# A minibinder against an AraC/XylS-type domain from Acinetobacter

Target, an Acinetobacter HTH araC/xylS-type domain-containing protein (possibly a single domain of it): MQIRRQLLLQPPSQWDELKEIAQQLNMSTATIQRRLKQEGVSYQQLKNDIRCDIAIERLSKSNDSIQNISDDLHFHDPSAFHRAFKKWTGVSPGSYRKSSPNKKKRLGHLE

Starting design, an 80-residue minibinder: SDEEIEARIERLLEELRPIDPPLYRVMRFGFEEFKALRASGASAEEIAKARASLEQVLENAPRQVRARRSFRRRVREARQ

Folding the sequences together gives this model.
Amino acid sequence: MQIRRQLLLQPPSQWDELKEIAQQLNMSTATIQRRLKQEGVSYQQLKNDIRCDIAIERLSKSNDSIQNISDDLHFHDPSAFHRAFKKWTGVSPGSYRKSSPNKKKRLGHLE
Amino acid sequence: SDEEIEARIERLLEELRPIDPPLYRVMRFGFEEFKALRASGASAEEIAKARASLEQVLENAPRQVRARRSFRRRVREARQ
Repeated sequence: MQIRRQLLLQPPSQWDELKEIAQQLNMSTATIQRRLKQEGVSYQQLKNDIRCDIAIERLSKSNDSIQNISDDLHFHDPSAFHRAFKKWTGVSPGSYRKSSPNKKKRLGHLE
Repeated sequence: SDEEIEARIERLLEELRPIDPPLYRVMRFGFEEFKALRASGASAEEIAKARASLEQVLENAPRQVRARRSFRRRVREARQ
């Protein structure tokens, strides 16, 4: 629980290696891995699940570029983000953004 | 067949809807895009690509549903 909360309070670009998280929580890496295993998740899987959640929110609720989302989620490049998002959801990030009901308010439209 | 794939995707989506509504909405969008693509008379190559994406989703589905059920519960607990 505490490990998950620590990750959720930080942007993914600031997620440290497991040993650094262990230092922040004053725990050994073995203890952290054991606790995560008791919850049925690995540290890598936890990061990927949070990445997926953030990606969906950013695509639907912001106008951030795909490049910026990819960078903020710590993907090597936008192609890696595209492949991961499509693996998680079945659709490309760009296609989903175009259809998002949370589109930015119309700019340049009368009224 | 495409009808078989569509039936399996629909079942997956309905299972996912109460578990992870945000992910459900993204996957629902992709499924509706596939159906629209087929109805539009798109090339066999475009349809085959879209089908392969759905087949990948179906291959992943049992593990993904279990993981998302646990993840969404834990995210709600952490944010409260």

The target site was mostly helical. It included an acidic stretch around D49 and D53, nonpolar residues such as L46 and I56, a mixed segment from F85 to S99, and loop residues such as V41 and V91. All structures and binding effects described here came from computation, not experiment.

Mutations refer to the binder. Each variant was made from and compared with the current lead, initially the starting design, which could not be placed reliably on the target.

## 1. F29L

Binder F29, in helix 2, had no assignable partners and became a smaller leucine. In a word, the predicted effect was unfavorable. The variant also lacked a dependable binding mode, so no contact explained the result.

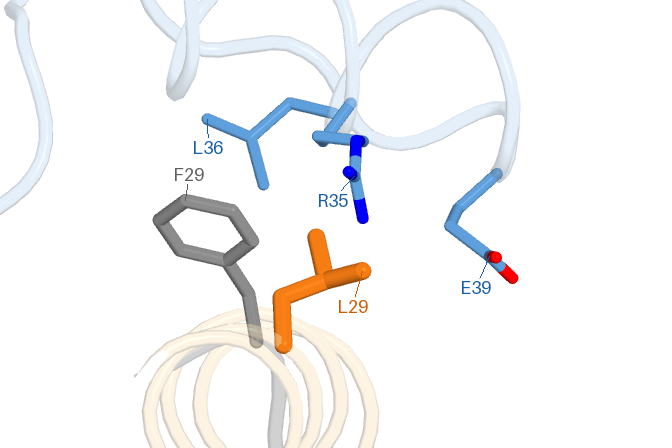
F29L near target R35, L36 and E39, with the old binder laid onto the new pose (old side chain gray, new orange, target residues blue). Dashes in these pictures mark polar contacts in a single prediction; the text counts only contacts that most of the models share.

## 2. Q64N and F71V

Two helix 3 side chains with unknown partners were shortened. Predicted affinity after Q64N and F71V stood below that of the current lead. Placement remained uncertain, and the two effects could not be separated.

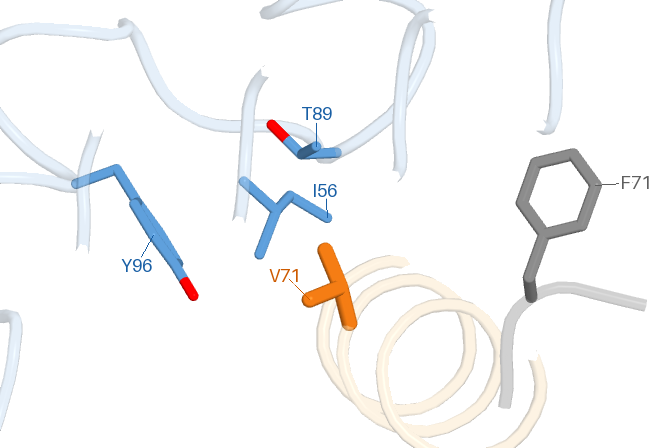
F71V near target I56, T89 and Y96, with the old binder laid onto the new pose.

## 3. F29A and F71Y

This variant removed a ring from helix 2 and added a hydroxyl to a ring in helix 3, neither with known contacts. As a result, predicted affinity was lost. No trustworthy complex emerged to show why.

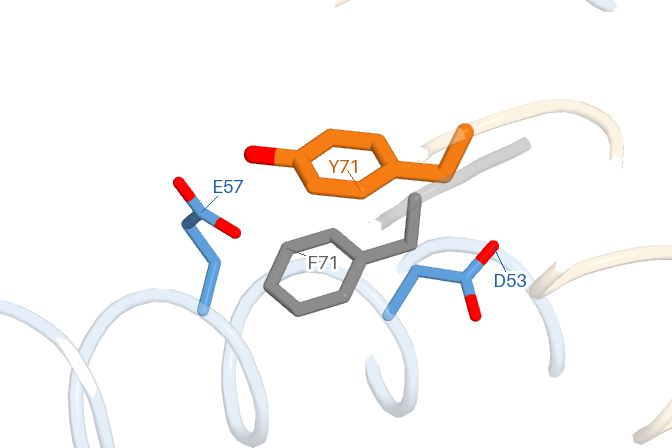
F71Y near target D53 and E57, with the old binder laid onto the new pose.

## 4. G30Y

Binder G30, in helix 2 and without established neighbors, received a bulky aromatic side chain. The prediction, in a word, was worse. Whether the tyrosine met the target was unclear.

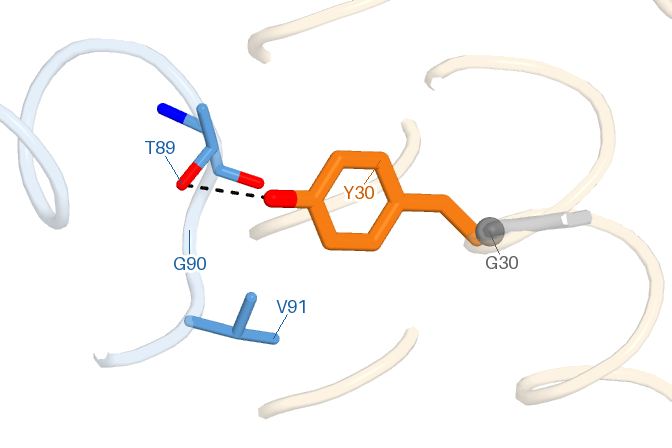
G30Y near target T89, G90 and V91, with the old binder laid onto the new pose.

## 5. M27L

Binder M27, also in helix 2 with no defined partner, became a branched residue of similar size. Computed affinity after M27L stood below that of the current lead. The binder's position was still unresolved, leaving the cause open.

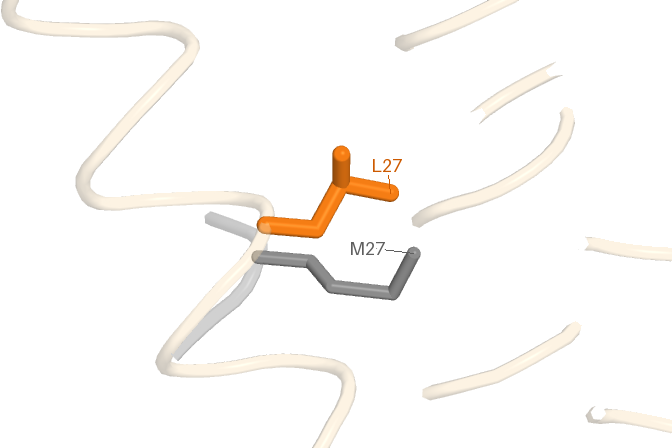
M27L, with the old binder laid onto the new pose and no target residue near enough to draw.

## 6. V26W and R74K

V26W enlarged a helix 2 side chain, while R74K kept a positive charge in helix 3. Neither old residue had known contacts. With this pair, modelled affinity was lost, again without a credible interface to interpret.

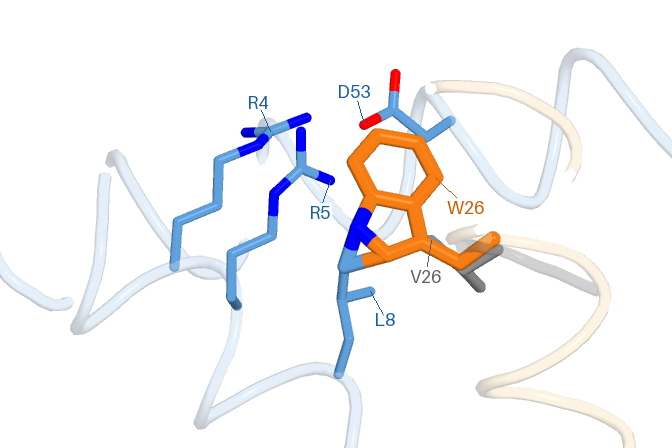
V26W near target R4, R5, L8 and D53, with the old binder laid onto the new pose.

## 7. N60W and R72K

Two helix 3 positions with undetermined partners changed, one from amide to indole and the other from arginine to lysine. The predicted result was, in short, poorer. Docking stayed ambiguous, and the starting design remained the current lead.

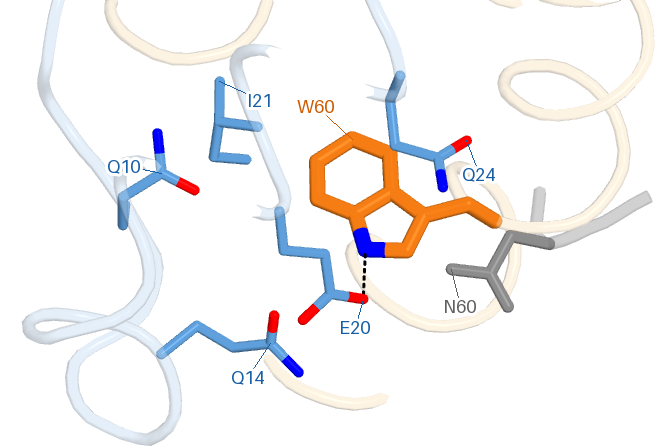
N60W near target Q10, Q14, E20, I21 and Q24, with the old binder laid onto the new pose.

## 8. E33Q and A67L

E33Q neutralized an acid in helix 2, and A67L enlarged a nonpolar side chain in helix 3. Neither old residue had been located on the target. Predicted affinity afterward stood above that of the current lead, and both mutations were carried forward.

A defined interface now appeared. Binder Q33 hydrogen-bonded to target S95, while binder L67 rested against target V41 and D49. Leucine plausibly reached a surface that alanine could not, and the amide suited a serine hydroxyl, but neither mutation could be credited alone.

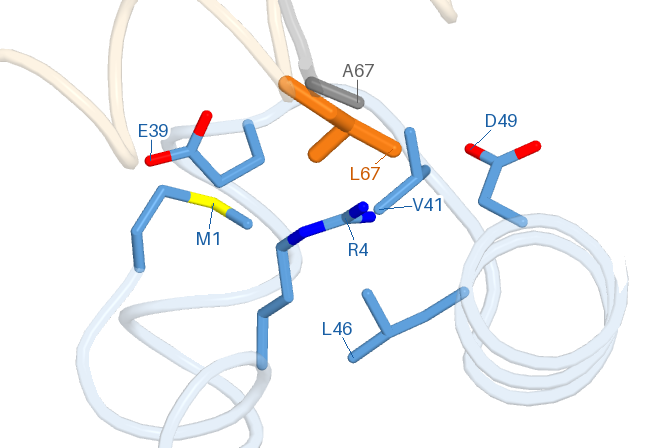
A67L among target M1, R4, E39, V41, L46 and D49, with the old binder laid onto the new pose.

## 9. G30L and L67N

Binder G30 grazed target V91, and binder L67 lay against target V41 and D49. As a result of G30L and L67N, much predicted affinity was lost, and the binding mode became uncertain. Leucine may have crowded the space beside target V91, or polar asparagine may have forfeited the nonpolar packing in helix 3.

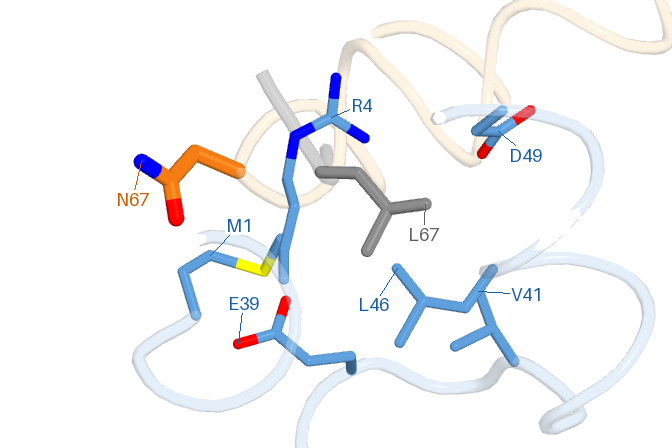
L67N among target M1, R4, E39, V41, L46 and D49, with the variant laid onto the earlier design's pose.

## 10. R63Q

Binder R63, in helix 3, leaned on target V41 and Q45 and formed a salt bridge with target D49. In a word, R63Q was predicted to be better, and it became the current lead.

Of those contacts, binder Q63 kept only target Q45. Elsewhere, binder Q64 gained a hydrogen bond to the target W88 backbone and binder L67 reached target L46, while binder F71 left target L8. The shorter, neutral side chain probably let helix 3 settle differently, repaying the lost salt bridge.

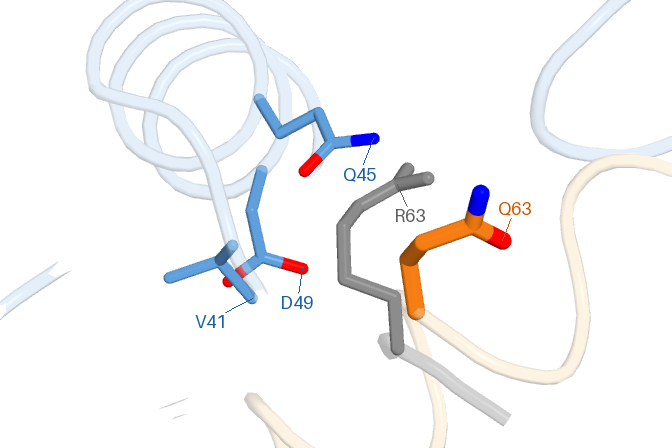
R63Q beside target V41, Q45 and D49.

## 11. F29L

In the current lead, binder F29 nestled among target V91, S95, Y96 and S99. Predicted affinity after F29L stood far below that of the lead, and the variant could no longer be placed with confidence. Leucine probably lacked the broad, flat face needed to cover this patch.

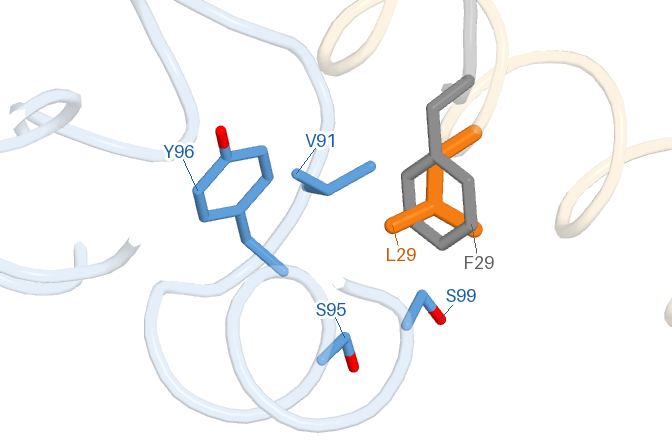
F29L beside target V91, S95, Y96 and S99.

## 12. P22A

Binder P22, in helix 2, only brushed target I56. With P22A, predicted affinity was neither appreciably gained nor lost, and the lead was unchanged. Alanine made the same faint contact, suggesting that the proline ring contributed little. Binder R66 met target G40, while binder Q33 lost its hydrogen bond to target S95.

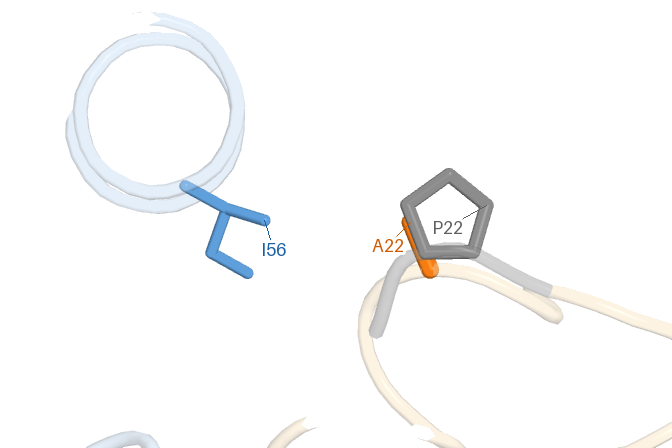
P22A beside target I56.

## 13. D20H and F71Y

Binder D20, in a loop, sat near the like charge of target D53, and binder F71 lay against target R4. The predicted verdict on D20H with F71Y was favorable, and both were kept.

Binder H20 pressed against target D53 and hydrogen-bonded to it, while binder Y71 retained the contact with target R4. Replacing repulsion with a hydrogen bond offered a plausible explanation, although the histidine was never tested alone.

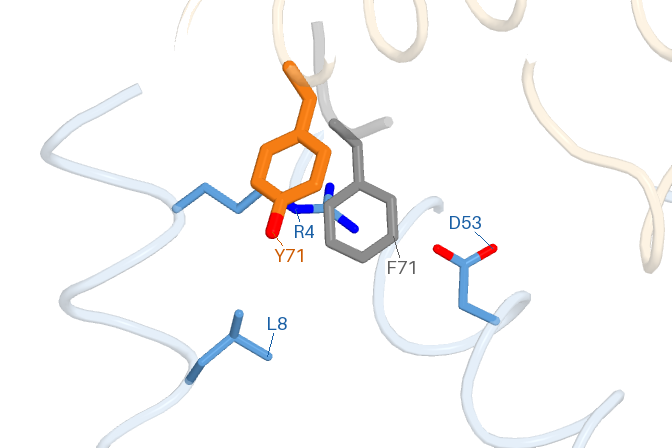
F71Y beside target R4, L8 and D53.

## 14. S53T

Binder S53, in helix 3, lightly touched target K86 and G90, and threonine added a methyl group there. Computed affinity after S53T stood far below that of the current lead. Binder T53 rested on target G90, but binder L67 lost contact with target D49. The helix may have shifted, though these small changes hardly explained so large a drop.

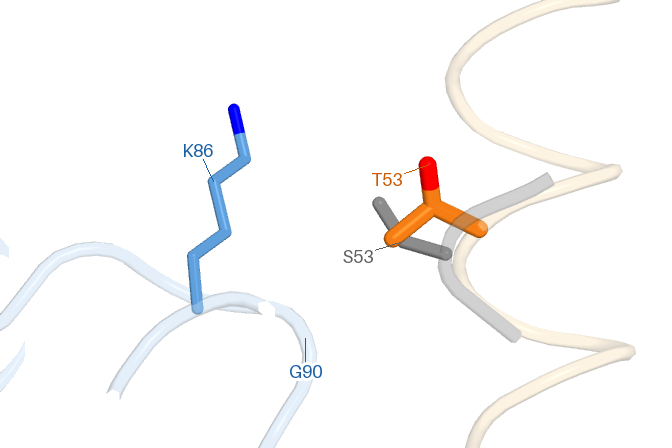
S53T beside target K86 and G90.

## 15. P22A and F29L

Binder P22 skimmed target I56, while binder F29 covered target V91, S95, Y96 and S99. As a result of the two mutations, predicted affinity fell sharply and the complex lost definition. Their earlier separate tests pointed to the missing aromatic ring as the likelier cause.

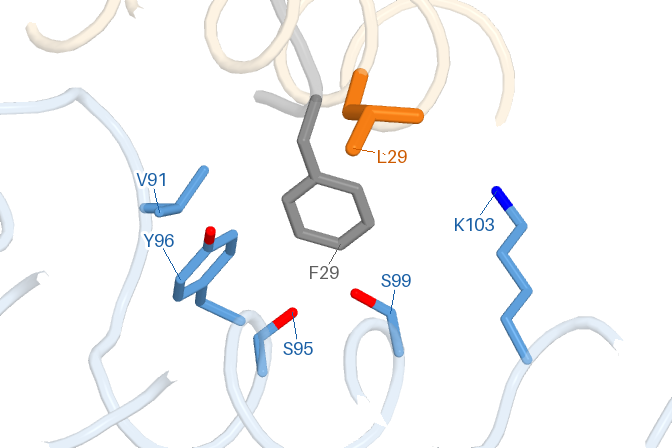
F29L near target V91, S95, Y96, S99 and K103, with the variant laid onto the earlier design's pose.

## 16. F29L

Binder F29, still seated on the same patch, was now replaced alone in the lead carrying H20 and Y71. Put briefly, the prediction was much worse, with no reliable placement. The loss thus did not require P22A, strengthening the inference that the ring anchored helix 2.

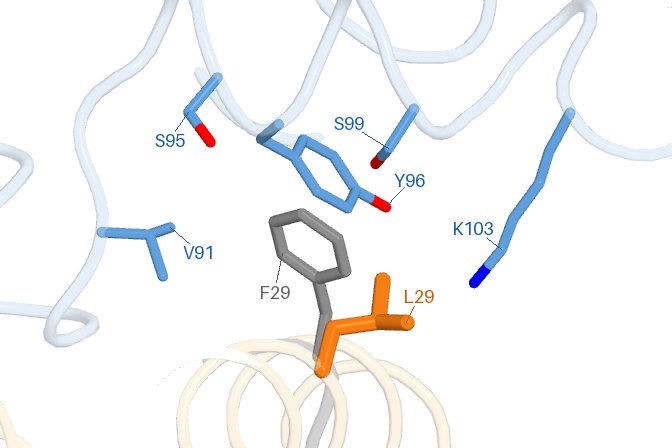
F29L alone near target V91, S95, Y96, S99 and K103, with the variant laid onto the earlier design's pose.

## 17. N60P and Q64M

In helix 3, binder N60 lay against target K87 and hydrogen-bonded to its backbone, while binder Q64 now only grazed target W88. Modelled affinity after N60P and Q64M stood far below that of the current lead, and the binding mode was unresolved. Both mutations removed amides able to bond to the target backbone, and proline may also have distorted the helix. Their shares were unknown.

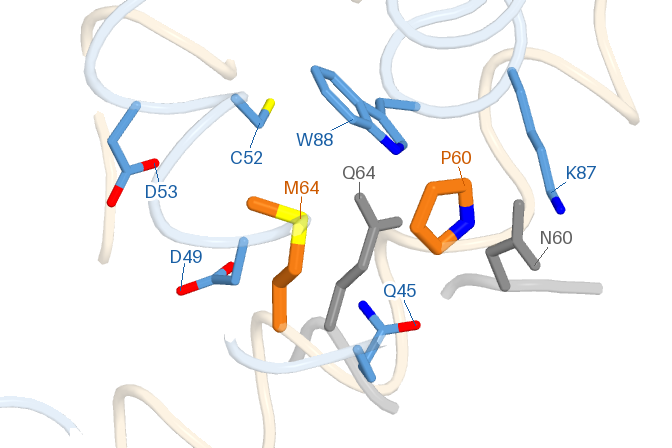
Q64M and N60P near target Q45, D49, C52, D53, K87 and W88, with the variant laid onto the earlier design's pose.

## 18. S53T and R72L

Binder S53 made glancing contact with target K86 and G90, whereas binder R72, further along helix 3, had no lasting partner on the target. As a result of S53T with R72L, predicted affinity was gained, and both were retained.

Binder T53 now fitted against both target K86 and G90. Binder L72 stayed off the interface, and binder R68 lost its salt bridges to target D49 and D53. Since S53T alone had fared badly, R72L made the difference in this background, perhaps through the helix's stability or positioning. The contacts did not show how.

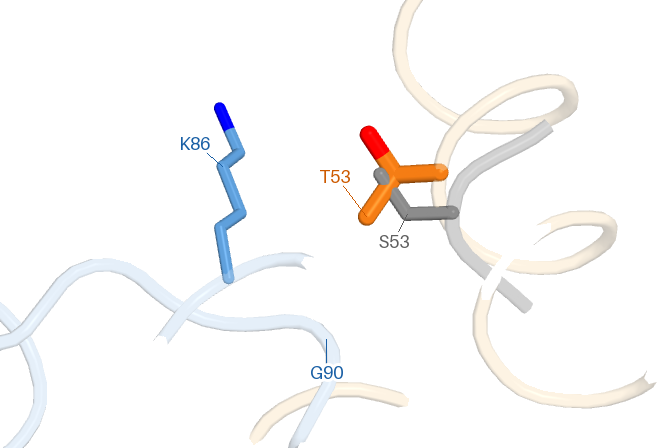
S53T, in the variant with R72L, beside target K86 and G90.

## The final design

Variant 18 was the best overall, with a confidently modelled interface and far better predicted binding than the start. It carried D20H, E33Q, S53T, R63Q, A67L, F71Y and R72L.

Final sequence: SDEEIEARIERLLEELRPIHPPLYRVMRFGFEQFKALRASGASAEEIAKARATLEQVLENAPQQVRLRRSYLRRVREARQ

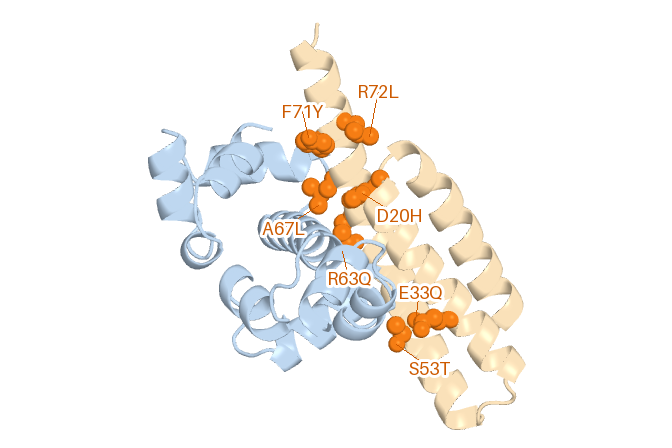
The final complex, with the target pale blue, the binder pale orange and side chains differing from the start as orange spheres.

## What the target wanted

In helix 2, the predictions favored an aromatic ring at binder position 29, over target V91, S95, Y96 and S99. Nonpolar binder L23, V26 and M27 extended this face across target I56, F85, T89 and Y96. Binder Q33 and loop residue H20 supplied hydrogen bonds to target S95 and D53, though each arrived as part of a pair.

In helix 3, the predictions favored leucine at binder position 67, against target V41, L46 and D49, and glutamine over arginine at 63, beside target Q45. Binder Q64 and R66 bonded to the target backbone at W88 and G40. Binder S70 and R74 engaged target E39, and binder Y71 lay on target R4, although these roles were not tested singly.

The clearest choices to avoid were leucine at binder position 29 and threonine at 53 without L72. Paired mutations also cautioned against bulk at 30, a polar residue at 67, proline at 60 and an acid facing target D53. Overall, the predictions favored close nonpolar packing edged with hydrogen bonds, even at the expense of salt bridges.